# Minibinder variants against a bacterial GrpB family protein

The target was a bacterial protein of the GrpB family, possibly a single domain of it. Its site combined strands bearing several histidines, helices with both aliphatic and charged side chains, and loops presenting tryptophan and methionine.

Target sequence: MTLHLSAYSEAWPAHFETMKEALLQLFPEEARAIEHVGSTAVPGLIAKPVIDIFMAVSPFRKVEFYEERLQSEGYHYVPTGMTERYLLSSHTPEGVWTHNLHVLPYSPDFLLRNEILFRNYLRKNPDLIQEYNRLKKHLSSMPLASLEDYTRAKTGFIQQVVDKARKACGLPRQNVWTMEIEEA

Starting design, a helical minibinder of 71 residues: MSRKPTKEDIRLLLEVVEELREDLSPPADILIKFLKDNPGATFSDFEAVLDFFPGVFDIIMMKFYKKLKAQ

Modelled complex:
């Protein structure tokens, strides 16, 4: 059976806070900000039950430093090829995926990252939460020819929300498909 | 699912991603490199790698399962 989507769980904020406490103890000098992101950070949103975490650090050390310390919490490094952030994923001993941790260099504009803006905007907009829930529920009933249209609609929804959130903060538009910041 | 893909699973995944490469270049290139460099990776690792690219994992997995059923 798939664990792809679950109804929102009131336990998800507590799972995040438990891991945040562990991260602060493991990285007392480095951790500058720790944020719950992704769909599990939005009350009422259907999500995979995997807690997504952004940990902004200073200094930003080599990945071995993080991997060594995070081993006790069940994390392993996932080499995405990105050079300015690390992805680590945690599983239970039974192999159940529980957390994704993104380690990234701290900057004063950390809270203006698209993932945080998306989270904050959805938290304040229940009609958009329900719209996103409807989009997520359609997957199993669609013909294969319509799947790309559905997936593009999902990507378009995410882009629309990020555009609105960035505009509200006075920030230029940014394409959610790219990891590069648009040039001024 | 956090199981490891079989050798056949990897072969089919690479076939799917190569078919999509022109249309989904940044995520396709990332996943091709990841699959080749990380033979011990699980399906949940694949999903985590693609979480940066909304909807891409869904497309890849649907095409992968269609090929798997056709075998």

All structures were computed, and every effect on binding was judged from a modelled interface rather than measured. Each trial made one or more substitutions in the reference, meaning the best design so far, and was compared with it.

1. F53N changed a residue in the binder loop between helices 3 and 4, where phenylalanine had rested against target W177. The variant was predicted to bind worse and was set aside. It could not be placed reliably on the target, so its contacts were unknown, but a small amide probably made a poor substitute for a ring beside tryptophan.

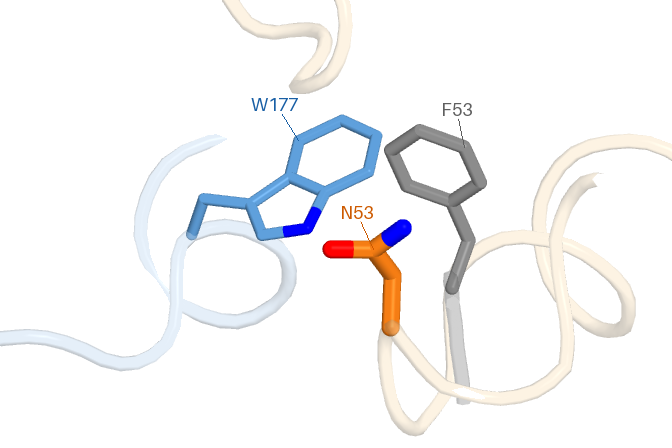
F53N beside target W177, with the old side chain in gray, the new one in orange and target residues in blue. The close-ups each come from a single predicted structure, whose polar contacts are dashed; the discussion ignores those that don't recur across predictions.

2. F57D replaced a helix 4 phenylalanine that had no consistent target contact. The substitution was predicted to be beneficial and entered the reference. D57 formed a salt bridge with target K154, while binder L20 gained contact with target E148, and binder F52 with target T80 and L87. Pairing a previously unengaged position with a positive charge probably accounted for the gain.

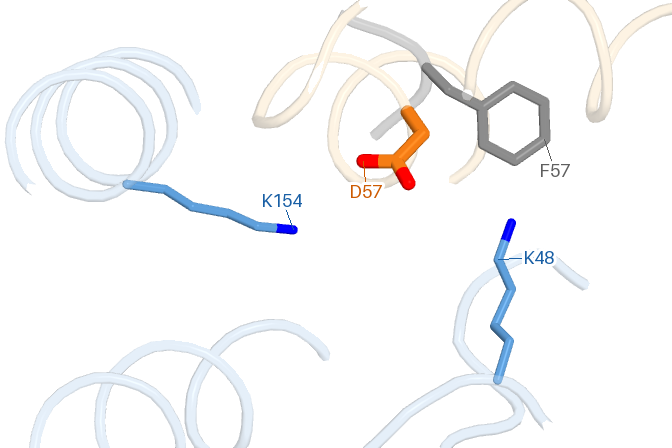
F57D with target K48 and K154.

3. D51A and I59Q were made together. In helix 3, D51 had formed a salt bridge with target K48 and a hydrogen bond with N100, while lying near the target's similarly charged D52. In helix 4, I59 had lain against target L147, E148 and T151. The pair was predicted to be deleterious and was dropped. A51 had no stable partner, and Q59 only grazed E148 and T151. Either the lost polar bonds or the looser packing could have been responsible.

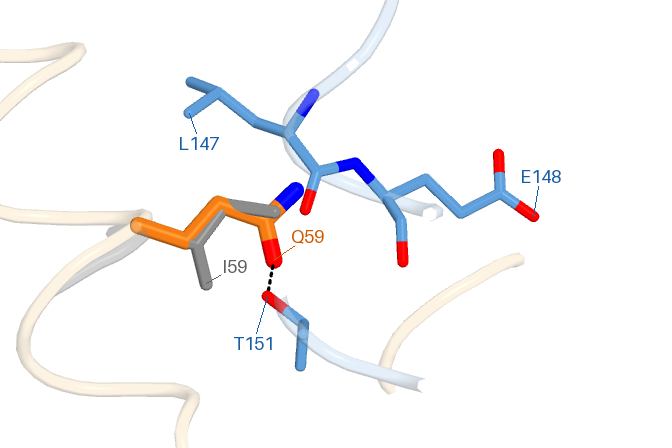
I59Q with target L147, E148 and T151.

4. A48F enlarged a helix 3 alanine that sat against target W97. Predicted binding was far worse, and alanine stayed. No dependable arrangement of the complex emerged, which suggested that a phenyl ring could not fit where the methyl group had been.

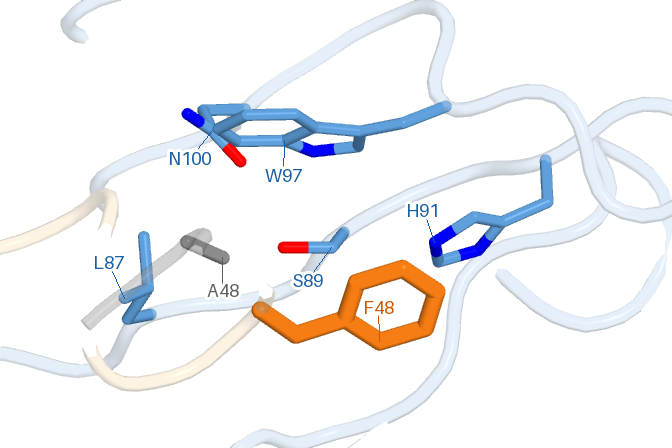
A48F with target L87, S89, H91, W97 and N100.

5. S44N altered a helix 3 serine that was hydrogen-bonded to target H91. The change was predicted to be neutral and was not kept. N44 leaned on target W97 instead, while binder L20 lost contact with target E148, and binder I59 with target L147. The new packing may have offset these losses.

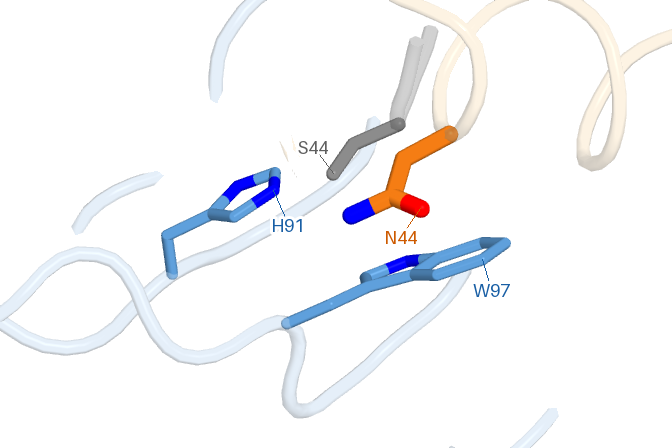
S44N with target H91 and W97.

6. P26F and M62Q changed a helix 2 proline with no lasting target contact and a helix 4 methionine that touched target L3, L139, S140 and L147. The variant was predicted to bind about as well, so the reference stood. F26 merely brushed target W177 and I181, and Q62 retained only L139. The methionine's wider contacts seemed dispensable, although the two effects could have cancelled.

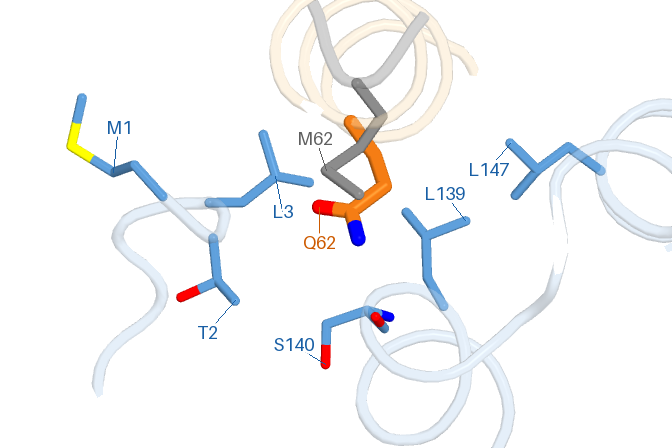
M62Q with target M1, T2, L3, L139, S140 and L147.

7. D51V removed the helix 3 carboxylate that bonded to target K48 and N100 near target D52. The prediction was neutral, and aspartate was retained. V51 met target H102, binder K66 gained target L147, and binder P27 lost target W177. New packing and relief from charge repulsion may have balanced the lost bonds. This cast some suspicion on I59Q in trial 3, though alanine need not behave like valine.

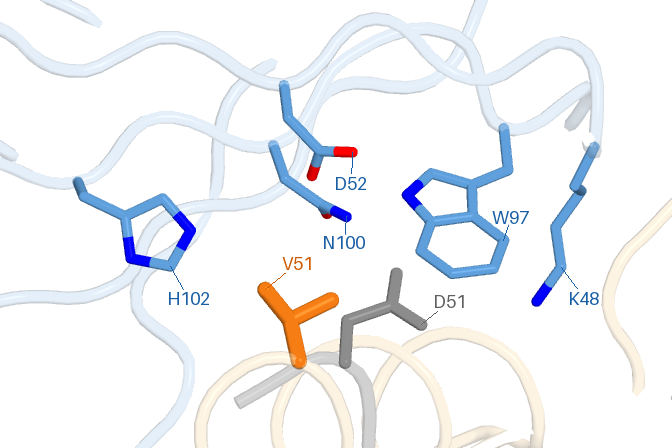
D51V with target K48, D52, W97, N100 and H102.

8. F52W enlarged the helix 3 ring that lay among target T80, M82, R85, L87 and H102. Predicted binding was essentially unchanged, and the substitution was not adopted. W52 kept those neighbours and added a hydrogen bond to H102. The pocket apparently accepted either aromatic side chain, with no net reward for the extra bond.

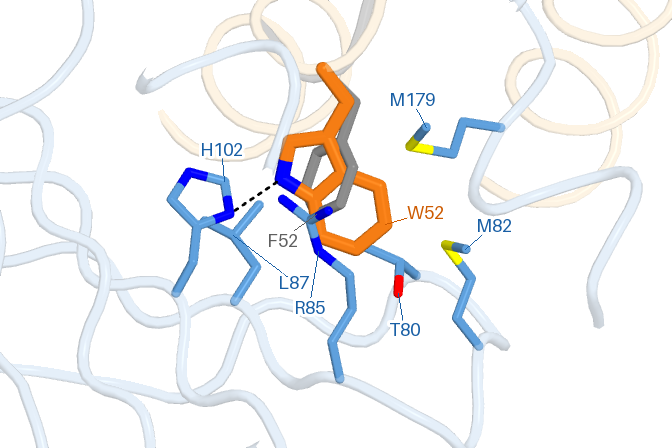
F52W with target T80, M82, R85, L87, H102 and M179.

9. P26K in helix 2 and F43V in helix 3 replaced residues that had no regular contact with the target. This variant was predicted to bind better and became the reference. K26 reached target E180, whereas V43 remained unengaged. Binder F52 gained packing and a backbone-to-backbone hydrogen bond with target T178, and binder P54 met target W177. Binder D23 lost its salt bridge with target R152, and binder L20 and K63 parted from target E148 and L144, respectively. A closer fit to the target's C-terminal loop may have outweighed the losses, but neither substitution could be credited alone.

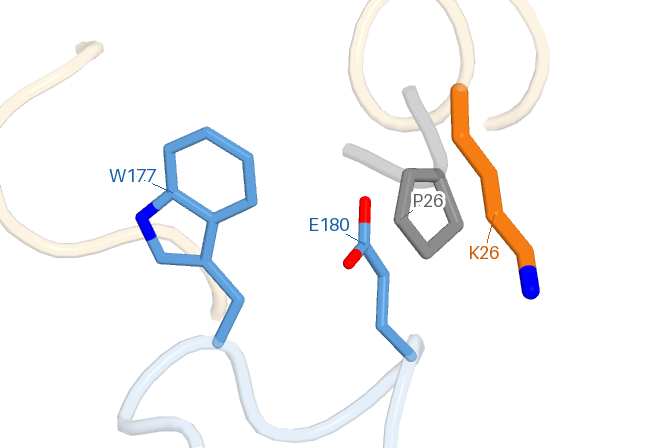
P26K with target W177 and E180.

10. S44N was tried in the updated reference, where the serine both hydrogen-bonded to target H91 and touched W97. It was predicted to be neutral, and serine remained. Asparagine preserved both interactions, suggesting that either small polar side chain could serve.

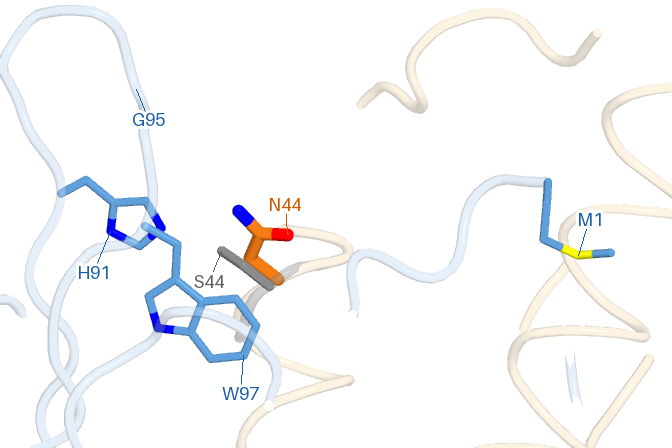
S44N with target M1, H91, G95 and W97.

11. A48I put a branched side chain in place of the helix 3 alanine, which now contacted target L87 and W97. The substitution was predicted to be strongly deleterious and was discarded. The binder's position became uncertain. As with phenylalanine, crowding was the likely cause, since isoleucine's nonpolar character should otherwise have suited these neighbours.

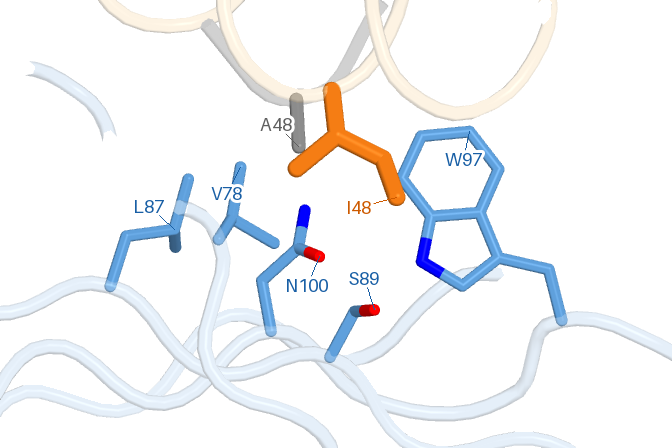
A48I with target V78, L87, S89, W97 and N100.

12. E47Y replaced a helix 3 glutamate that lay along target K48 and W97 and formed a salt bridge with the lysine. The variant was predicted to bind worse, leaving the reference in place. Y47 touched both residues but could not supply the charge, which probably explained the decline. Binder K26 also lost target E180, and binder I30 and F52 lost target M179.

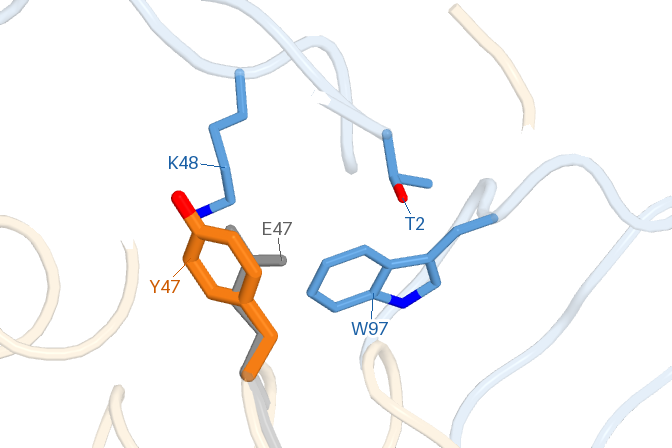
E47Y with target T2, K48 and W97.

13. D58W changed a helix 4 aspartate that contacted target L139, hydrogen-bonded to Y150 and formed a salt bridge with K154. Binding was predicted to be far worse, and aspartate was kept. W58 spread across target L3, L5, K136, L139 and K154, while binder M62 lost L139. The broader contact apparently could not replace the carboxylate's specific polar bonds.

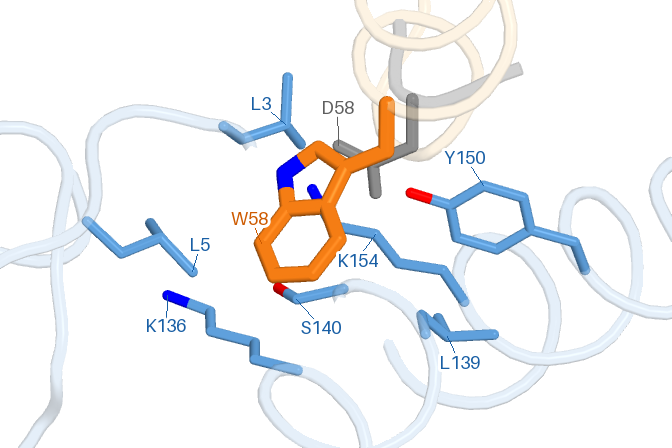
D58W with target L3, L5, K136, L139, S140, Y150 and K154.

14. M62Q was made alone, at a point when this helix 4 methionine touched target L3, L139 and L147. Its predicted effect was neutral, and it was not carried forward. Q62 stayed against L139 and L147 but lost L3. In line with trial 6, a polar side chain of similar length seemed sufficient.

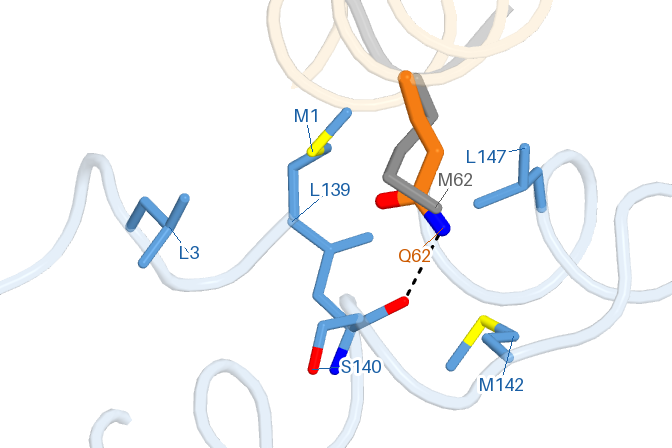
M62Q with target M1, L3, L139, S140, M142 and L147.

15. E47M and D57L removed acidic groups from helices 3 and 4. E47 had paired with target K48 and touched W97, and D57 had paired with target K154. Together they were predicted to be strongly deleterious, and neither was kept. The binder shifted, with M47 against target M1, L3 and W97 and L57 only skimming K48. Binder D23 and K63 gained salt bridges with target R152 and E148, respectively, and binder L24 met target W177, but binder K26, I30 and D51 lost their links to target E180, M179 and N100. Losing both lysine pairings was a plausible cause, though each substitution's share was unresolved.

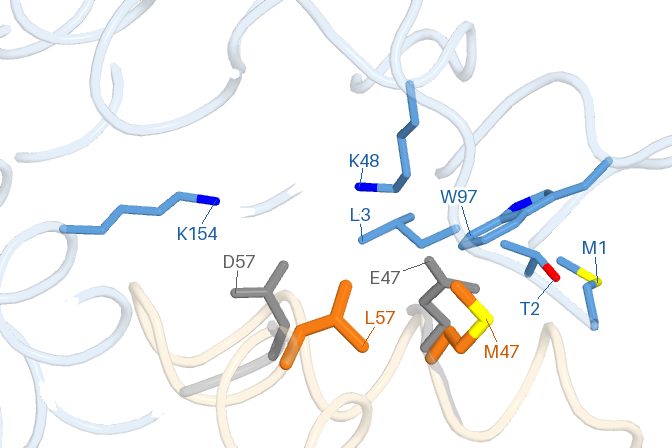
E47M and D57L with target M1, T2, L3, K48, W97 and K154.

16. A48Q introduced a flexible polar side chain where the helix 3 alanine met target L87 and W97. The variant was predicted to bind far worse and was rejected. It yielded no trustworthy placement on the target. With aromatic, branched and polar replacements all faring alike, limited space was the simplest explanation.

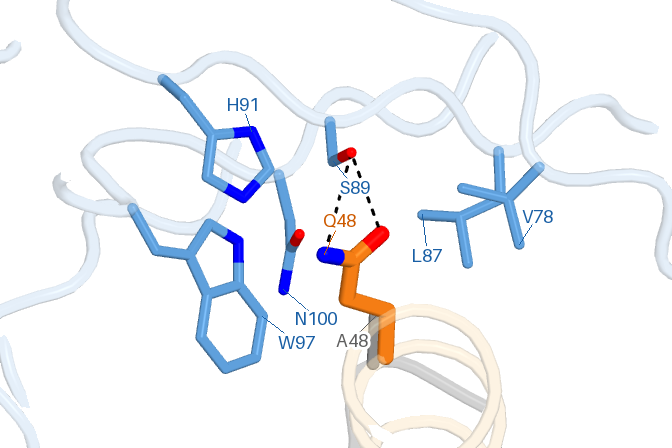
A48Q with target V78, L87, S89, H91, W97 and N100.

17. D23W replaced a helix 1 aspartate that sat close to the negative charge of target E148. The substitution was predicted to be beneficial and joined the reference. W23 settled against target E148 and T151. Binder P27, I30 and M62 gained target M179, I181 and S140, respectively, while binder F52 and F53 lost M179. The indole probably helped both by removing repulsion and by covering more of the target helix.

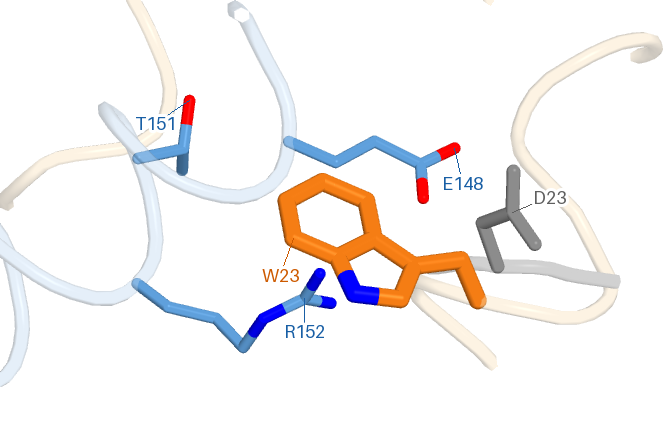
D23W with target E148, T151 and R152.

18. S44N was combined with Y65E. The serine had engaged target H91 and W97, and the helix 4 tyrosine had covered target M1, T2 and L3. The pair was predicted to be neutral, and the reference was unchanged. N44 kept the serine's interactions, while E65 made only glancing contact with M1 and L3. Binder F52 and F53 regained target M179, F52 also met target T80, and the contacts that binder P27, I30 and M62 had gained in trial 17 disappeared. Covering the target's N-terminus appeared to matter little.

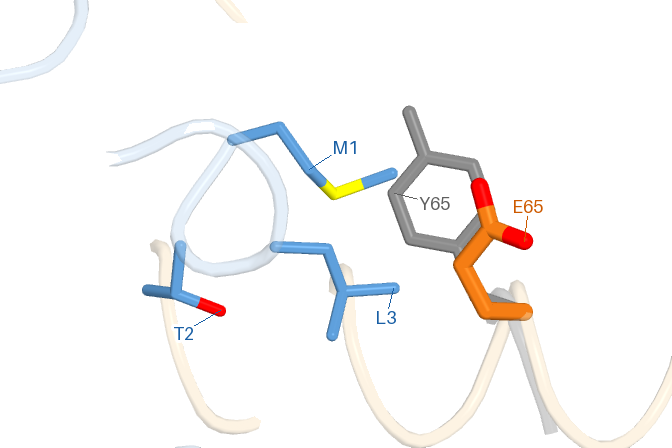
Y65E with target M1, T2 and L3.

The best design came from trial 17 and carried D23W, P26K, F43V and F57D. It was predicted to bind far better than the starting design, and its interface was modelled with confidence.

Final sequence: MSRKPTKEDIRLLLEVVEELREWLSKPADILIKFLKDNPGATVSDFEAVLDFFPGVDDIIMMKFYKKLKAQ

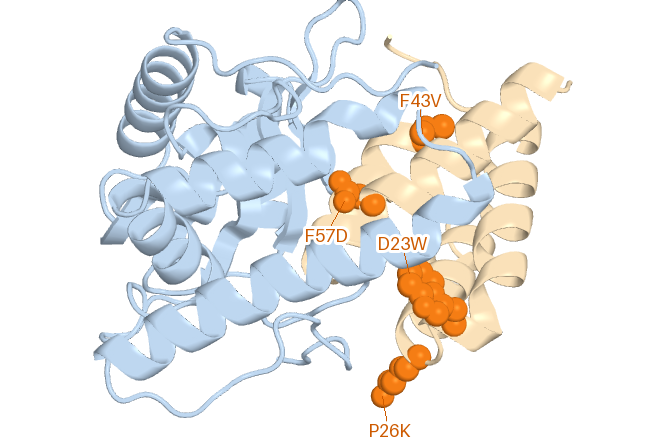
The whole final complex, with the target in pale blue, the binder in pale orange and side chains that differ from the start as orange spheres.

Overall, the predictions favored acidic binder residues facing the target's lysines: E47 at target K48, and D57 and D58 at target K154, with D58 also bonding to target Y150. They favored a small alanine at binder position 48 against target W97 and an aromatic F53 against target W177, and accepted phenylalanine or tryptophan at position 52 beside target H102. Near target E148 and T151, they preferred tryptophan to aspartate at binder position 23 and, less certainly, a nonpolar I59. Binder K26 and V43 were supported only as a pair, while positions 44, 51, 62 and 65 tolerated some change. The predictions argued against enlarging A48, replacing F53 with a small polar residue, or trading the salt bridges of E47, D57 and D58 for hydrophobic bulk.